Fitting a small helical binder to an aminopeptidase domain

The starting design is a helical minibinder of 66 residues, with its second and third helices resting against the target, a peptidase M1 alanyl aminopeptidase C-terminal domain-containing protein from Pentapetalae. All structures and binding changes here are computed predictions, unconfirmed by measurement.

Target sequence: MSNIPGNVENVRNLLSHPAFDLRNPNKVYSLIGGFCGSPVNFHAKDGSGYKFVGEIVMQLDQINPQVASRMVSAFSRWRRCDETRQNLAKAQLEKILSANGLSENVFEIASKSLAA

Starting binder: LREYVRRLRERLDDMSDREIIDVIVAGFEIAWEYDRGENPDVDDELRQEIFELIDRGFEVLERRAA

This is the structural model for those sequences.
Amino acid sequence: MSNIPGNVENVRNLLSHPAFDLRNPNKVYSLIGGFCGSPVNFHAKDGSGYKFVGEIVMQLDQINPQVASRMVSAFSRWRRCDETRQNLAKAQLEKILSANGLSENVFEIASKSLAA
Amino acid sequence: LREYVRRLRERLDDMSDREIIDVIVAGFEIAWEYDRGENPDVDDELRQEIFELIDRGFEVLERRAA
């Protein structure tokens, strides 16, 4: 199996590049939103995709809570996954909800995802 | 689309860092659409060419950072 473009490592490297602007919501939507739509990456069986997106949500919440809340909605259908992925995704939602200084935007989406 | 990908690969060294990042992001989007079965214009061969374009883009960015 060859490397898949847009994996966690690729996306993390791009996000850390000085020319990438985290404050540009269109670029963040394209990059992170697209990653969340990649089953091989976001739904990786080891949970690395969920863990990565959870980290990015909490980082973005300090910059632009509306963008962060859109990204956390990637977890909204977690119950449709198999049991292993459900547990891993649920853990990230719970971690997000436990964050200090969590915005109302992210809180609403994350709590709704867990209740649904 | 295949010819466009090949032209981009040849021109990466002439692009700014921002333009190269835009190319890489677009490449990710196409590969992700393929993975979801949502882009019928992409086959396995074109997907591989997109991988190579992305890898080349990262290589140029790394070389410029050195």

On the binder's second helix, I21 meets target L14, H17, A19 and F20, D22 forms a salt bridge with target K27, and the rings of F28 and W32 cover target G6 and L31. On the third, F51 and I54 lean on target P5, while F58 reaches target N10 and L14. Each mutant is built from and compared with the best design so far, called the template.

Problem: What is the binding consequence of I to V at position 21?

Solution: Enhanced binding is predicted, and this mutant becomes the template. Valine, one carbon smaller, keeps target L14, A19 and F20 but lets go of H17, and may fit this largely hydrophobic patch more easily. Elsewhere, binder W32 gains a hydrogen bond to the backbone of target G6, and binder E29 loses its bond to target S30.

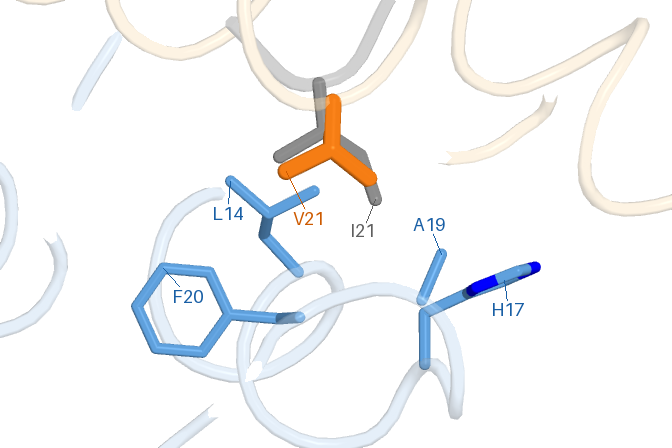
I to V at position 21, with the old side chain gray, the new one orange, and target L14, H17, A19 and F20 blue. Throughout, dashed lines are the polar contacts of just the one model drawn; the text goes by what most predictions agree on, which may be fewer bonds.

Problem: Which way does affinity move with E to A at position 10?

Solution: Predicted affinity stays put, and so does the template. Neither residue makes steady contact with the target from this site on the first helix.

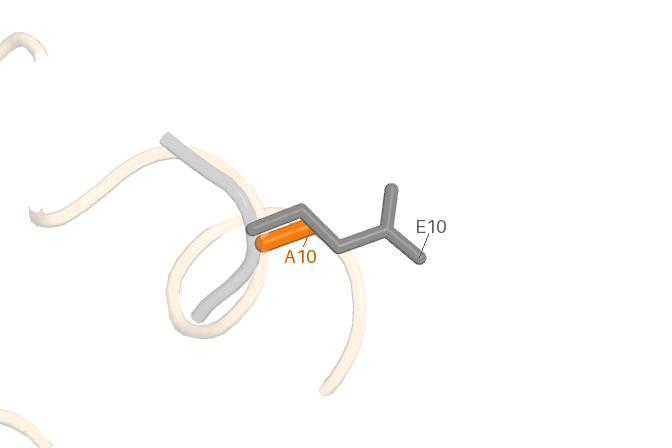
E to A at position 10, with no target residue close enough to draw.

Problem: What do F to T at position 28, W to G at 32 and F to Y at 58 do to binding?

Solution: They strengthen predicted binding, and all are kept. Binder T28 meets target L31 and G34, G32 only grazes target G34 and G37, and Y58 retains target N10 and L14. The binder shifts, bringing its V25 against target F20, K27 and S30. Removing the bulky rings may let the second helix settle closer, though no substitution can take sole credit.

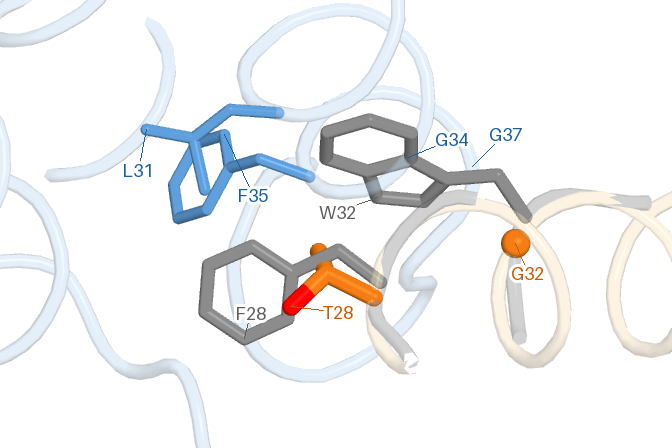
W to G at position 32 and F to T at 28 beside target L31, G34, F35 and G37, with the old binder laid onto the new pose.

Problem: What does Y to L at position 58 do to the interaction?

Solution: It loosens the modelled interaction greatly, so the template stands. Tyrosine lies against target N10 and L14, whereas the leucine mutant cannot be placed reliably. The broad ring probably gives support that leucine cannot.

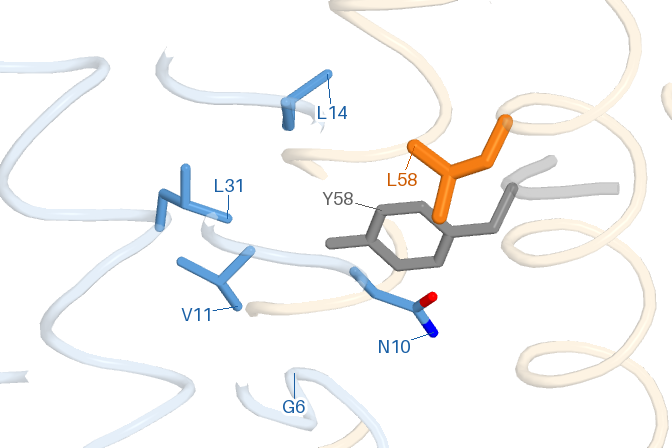
Y to L at position 58, near target G6, N10, V11, L14 and L31.

Problem: How do T to F at position 28, G to Q at 32 and F to W at 51 change binding?

Solution: They erode predicted binding severely and are dropped. Binder F28 touches target G6 and L31, Q32 hydrogen-bonds to the backbone of target S30, and W51 rests on target P5. However, binder V25 loses target S30 and L31, suggesting that the added bulk disturbs the neighbouring fit.

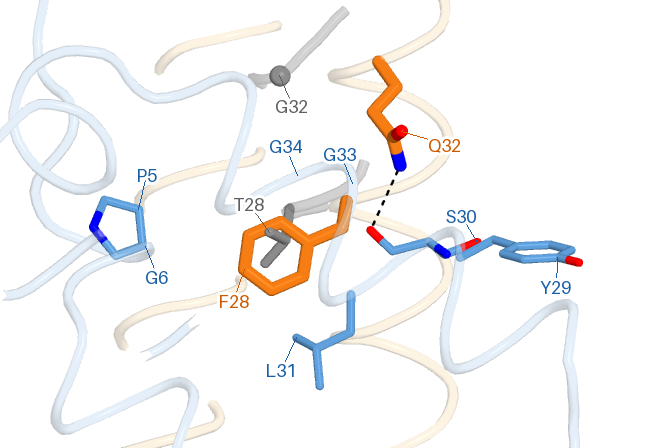
T to F at position 28 and G to Q at 32, near target G6, S30, L31, G33 and G34.

Problem: Is the mutant with D to S at position 55 a worse binder than the template?

Solution: No, it is predicted to be equivalent, and aspartate stays. Both side chains touch target P5 from the third helix, so the charge seems unimportant.

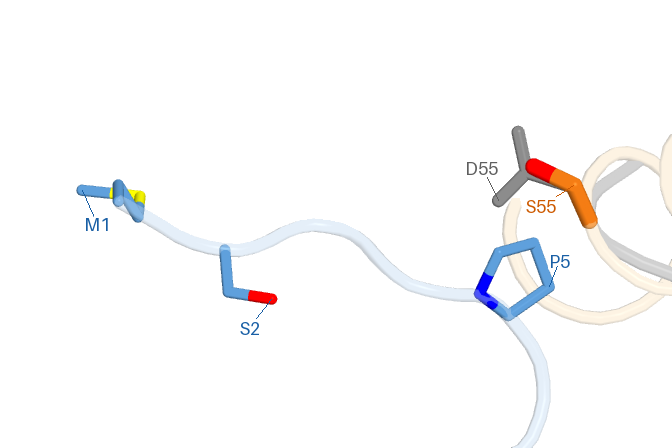
D to S at position 55, beside target M1, S2 and P5.

Problem: What is the binding consequence of E to A at position 10 on the present template?

Solution: Unaltered binding is predicted, and the substitution is left out. The position still has no lasting contact with the target.

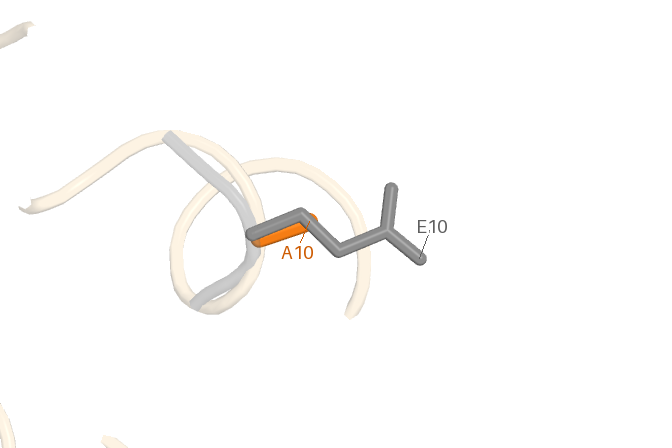
E to A at position 10, with no target residue in drawing range.

Problem: Which way does affinity move with V to I at position 21, T to Y at 28 and Y to F at 58?

Solution: Sharply downward in the prediction, so the template holds. Binder I21 trades target A19 and F20 for H17, Y28 adds target S30, and F58 adds target G6. The binder shifts and its V25 loses target F20, S30 and L31, which may outweigh the gains.

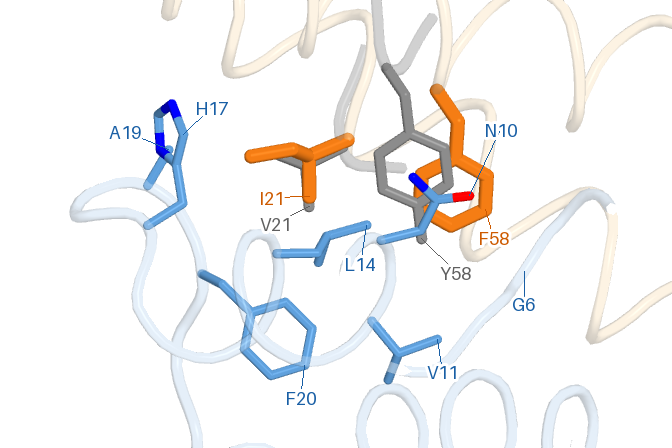
Y to F at position 58 and V to I at 21, near target N10, L14, H17, A19 and F20.

Problem: What do F to I at position 51, Y to F at 58 and L to A at 61 do to binding?

Solution: They weaken predicted binding greatly and are discarded. In the template, these residues skim target P5 and contact target N10, L14 and H17. The mutant has no dependable placement, so contacts cannot show which change to the third helix matters.

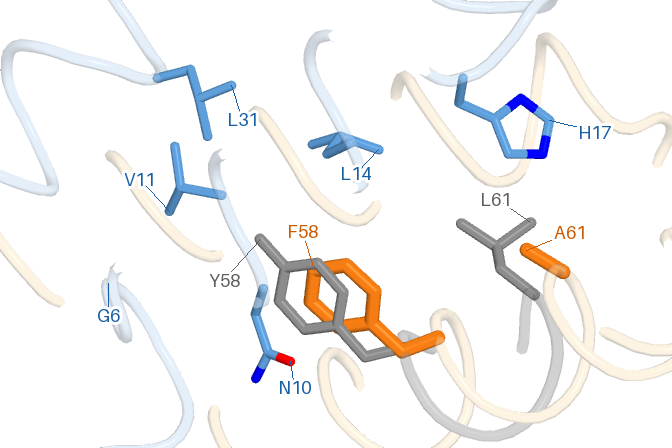
Y to F at position 58 and L to A at 61, near target N10, L14 and H17.

Problem: What does E to Q at position 29 do to the interaction?

Solution: Nothing notable; the modelled interaction holds and the template is unchanged. Glutamine hydrogen-bonds to target S30 as the template's glutamate does, so that contact appears not to need a charge.

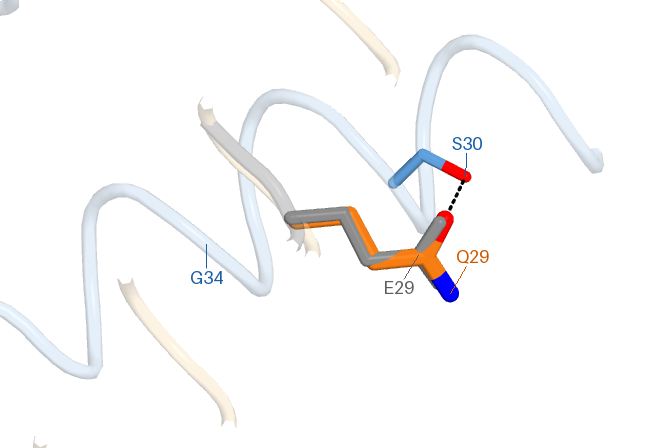
E to Q at position 29, beside target S30 and G34.

Problem: How does E to T at position 62 change binding?

Solution: It leaves predicted binding as is and is not adopted. Neither residue steadily engages the target from this end of the third helix.

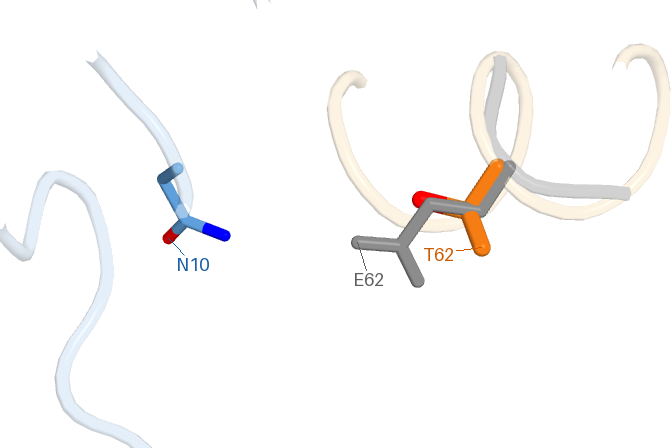
E to T at position 62, with target N10.

Problem: Is the mutant with E to G at position 29, R to Q at 36 and F to A at 51 a worse binder than the template?

Solution: No, it is predicted to be better, and it becomes the template. Binder G29 gives up the hydrogen bond to target S30. Binder Q36 bonds to the backbone of target G37, where arginine bonds to that of G33, and binder A51 only brushes target P5, as phenylalanine does. Smaller side chains may ease the fit, but this mutant cannot separate their effects.

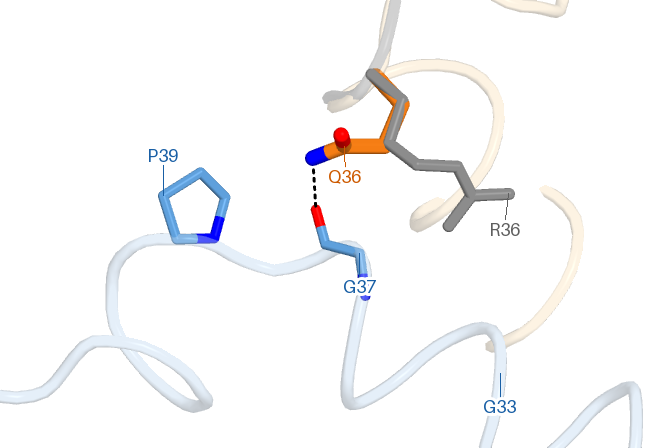
R to Q at position 36, beside target G33, G37 and P39.

Problem: What is the binding consequence of R to V at position 18, G to P at 29 and I to V at 54?

Solution: Much reduced binding is predicted, and the template stays. Binder V18 and P29 make firmer contact with target A19 and S30 respectively, but V54 falls short of target P5 and binder Q36 loses its hydrogen bond. Proline, which lacks a backbone amide hydrogen, may also distort the second helix.

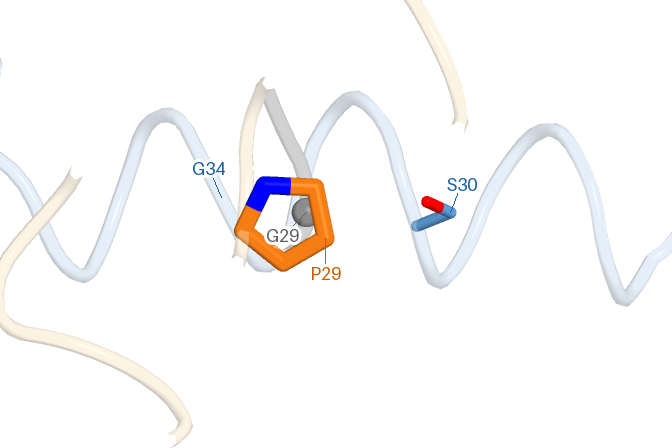
G to P at position 29, beside target S30 and G34.

Problem: Which way does affinity move with A to F at position 51?

Solution: Downward in the prediction, so alanine remains. This isolated reversal suggests that alanine contributes to the earlier gain. Phenylalanine touches target P5 more fully, so the contacts do not explain the loss.

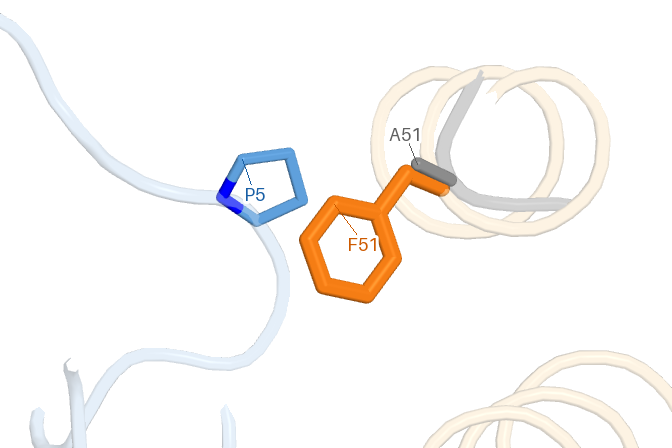
A to F at position 51, beside target P5.

Problem: What does A to Q at position 66 do to binding?

Solution: It strengthens predicted binding and joins the template. Neither residue at the binder's C-terminus steadily touches the target, leaving the gain unexplained.

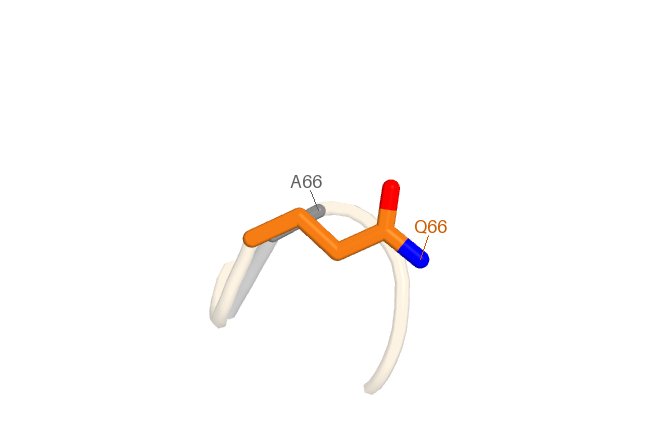
A to Q at position 66, with no target residue near enough to show.

Problem: What do R to A at position 18, V to A at 25 and T to H at 28 do to the interaction?

Solution: They loosen the modelled interaction and are set aside. Position 18 stays at the fringe, but binder A25 only skims target K27 and L31 and loses F20, all of which valine presses against. Binder H28 keeps target L31 but loses G34. Thinner central packing is a plausible cause.

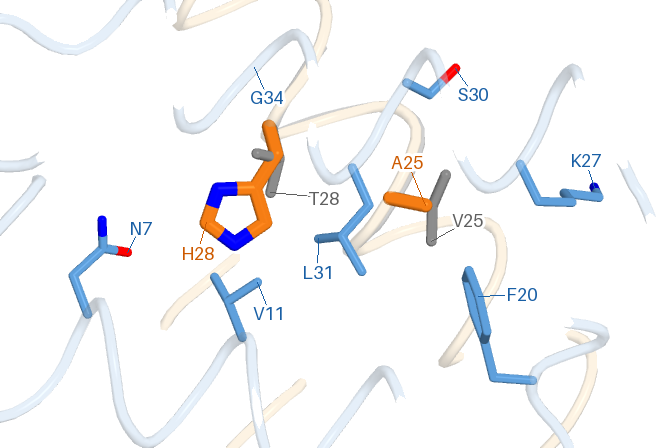
V to A at position 25 and T to H at 28, near target F20, K27, S30, L31 and G34.

Problem: How do D to L at position 17, G to N at 32 and Q to Y at 36 change binding?

Solution: They erode predicted binding severely, and none is kept. The template's D17 meets target H17, while its G32 and Q36 lie near target G34 and G37. Crowding at those glycines is possible, but the mutant's placement is too uncertain to tell.

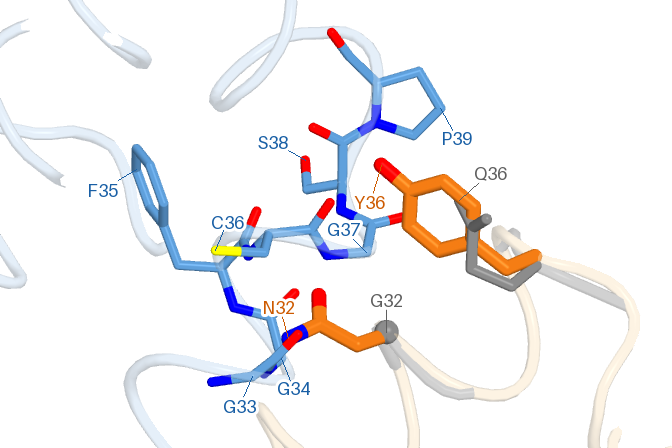
Q to Y at position 36 and G to N at 32 near target G33, G34, G37 and P39, with the mutant laid onto the template's pose.

Problem: Is the mutant with R to L at position 18, G to R at 32 and A to Q at 51 a worse binder than the template?

Solution: Yes, it is predicted to be far worse, and it is dropped. Binder L18 remains peripheral, R32 presses on target G33 and G34, and Q51 reaches target S2 and N3. The binder shifts, and its V25 and T28 lose target L31, perhaps because arginine props the helix away.

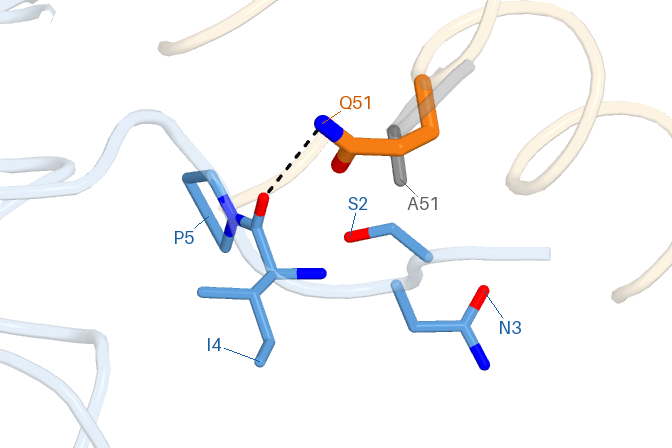
A to Q at position 51, beside target S2, N3, I4 and P5.

Problem: What is the binding consequence of V to L at position 25?

Solution: Greatly reduced binding is predicted, so valine stays. Leucine still meets target F20, K27 and L31, but the backbone hydrogen bond to target S30 disappears. Binder V21, I24 and T28 also lose target F20, L14 and L31 respectively. One extra carbon seems enough to unsettle its neighbours.

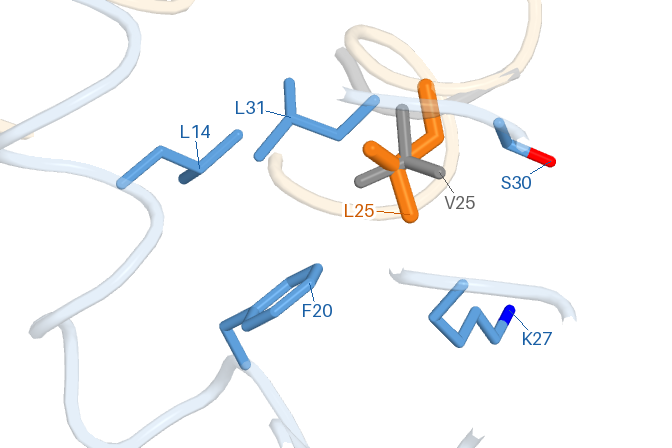
V to L at position 25, among target L14, F20, K27, S30 and L31.

The best design overall carries I to V at position 21, F to T at 28, E to G at 29, W to G at 32, R to Q at 36, F to A at 51, F to Y at 58 and A to Q at 66. It is predicted to bind far better than the start, with a confidently modelled interface.

Final binder: LREYVRRLRERLDDMSDREIVDVIVAGTGIAGEYDQGENPDVDDELRQEIAELIDRGYEVLERRAQ

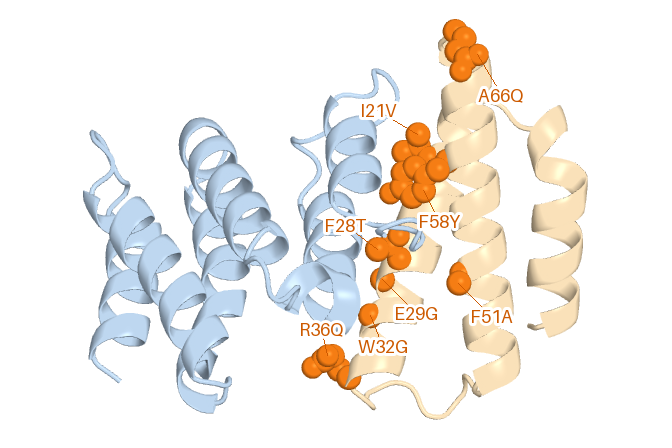
The final complex, with the target pale blue, the binder pale orange and side chains that differ from the start as orange spheres.

For this target, the predictions favor a closely seated second helix with modest side chains. Valine at 21 suits the patch around target L14 and F20, and valine at 25 fits against target F20, K27 and L31. Threonine at 28, glycines at 29 and 32, and glutamine at 36 are favored along target S30 to G37, although they arrive only in combinations. The third helix does best with aromatic tyrosine at 58, against target N10 and L14, and small alanine at 51. Binder D22 pairs with target K27, and binder I24 and I54 cover target L14 and P5, but none is tested alone.

The predictions argue against leucine at 25 or 58 and phenylalanine at 51. Less directly, they also discourage proline at 29, rings at 28 and larger replacements for glycine at 32, where new contacts repeatedly come at the expense of the surrounding fit.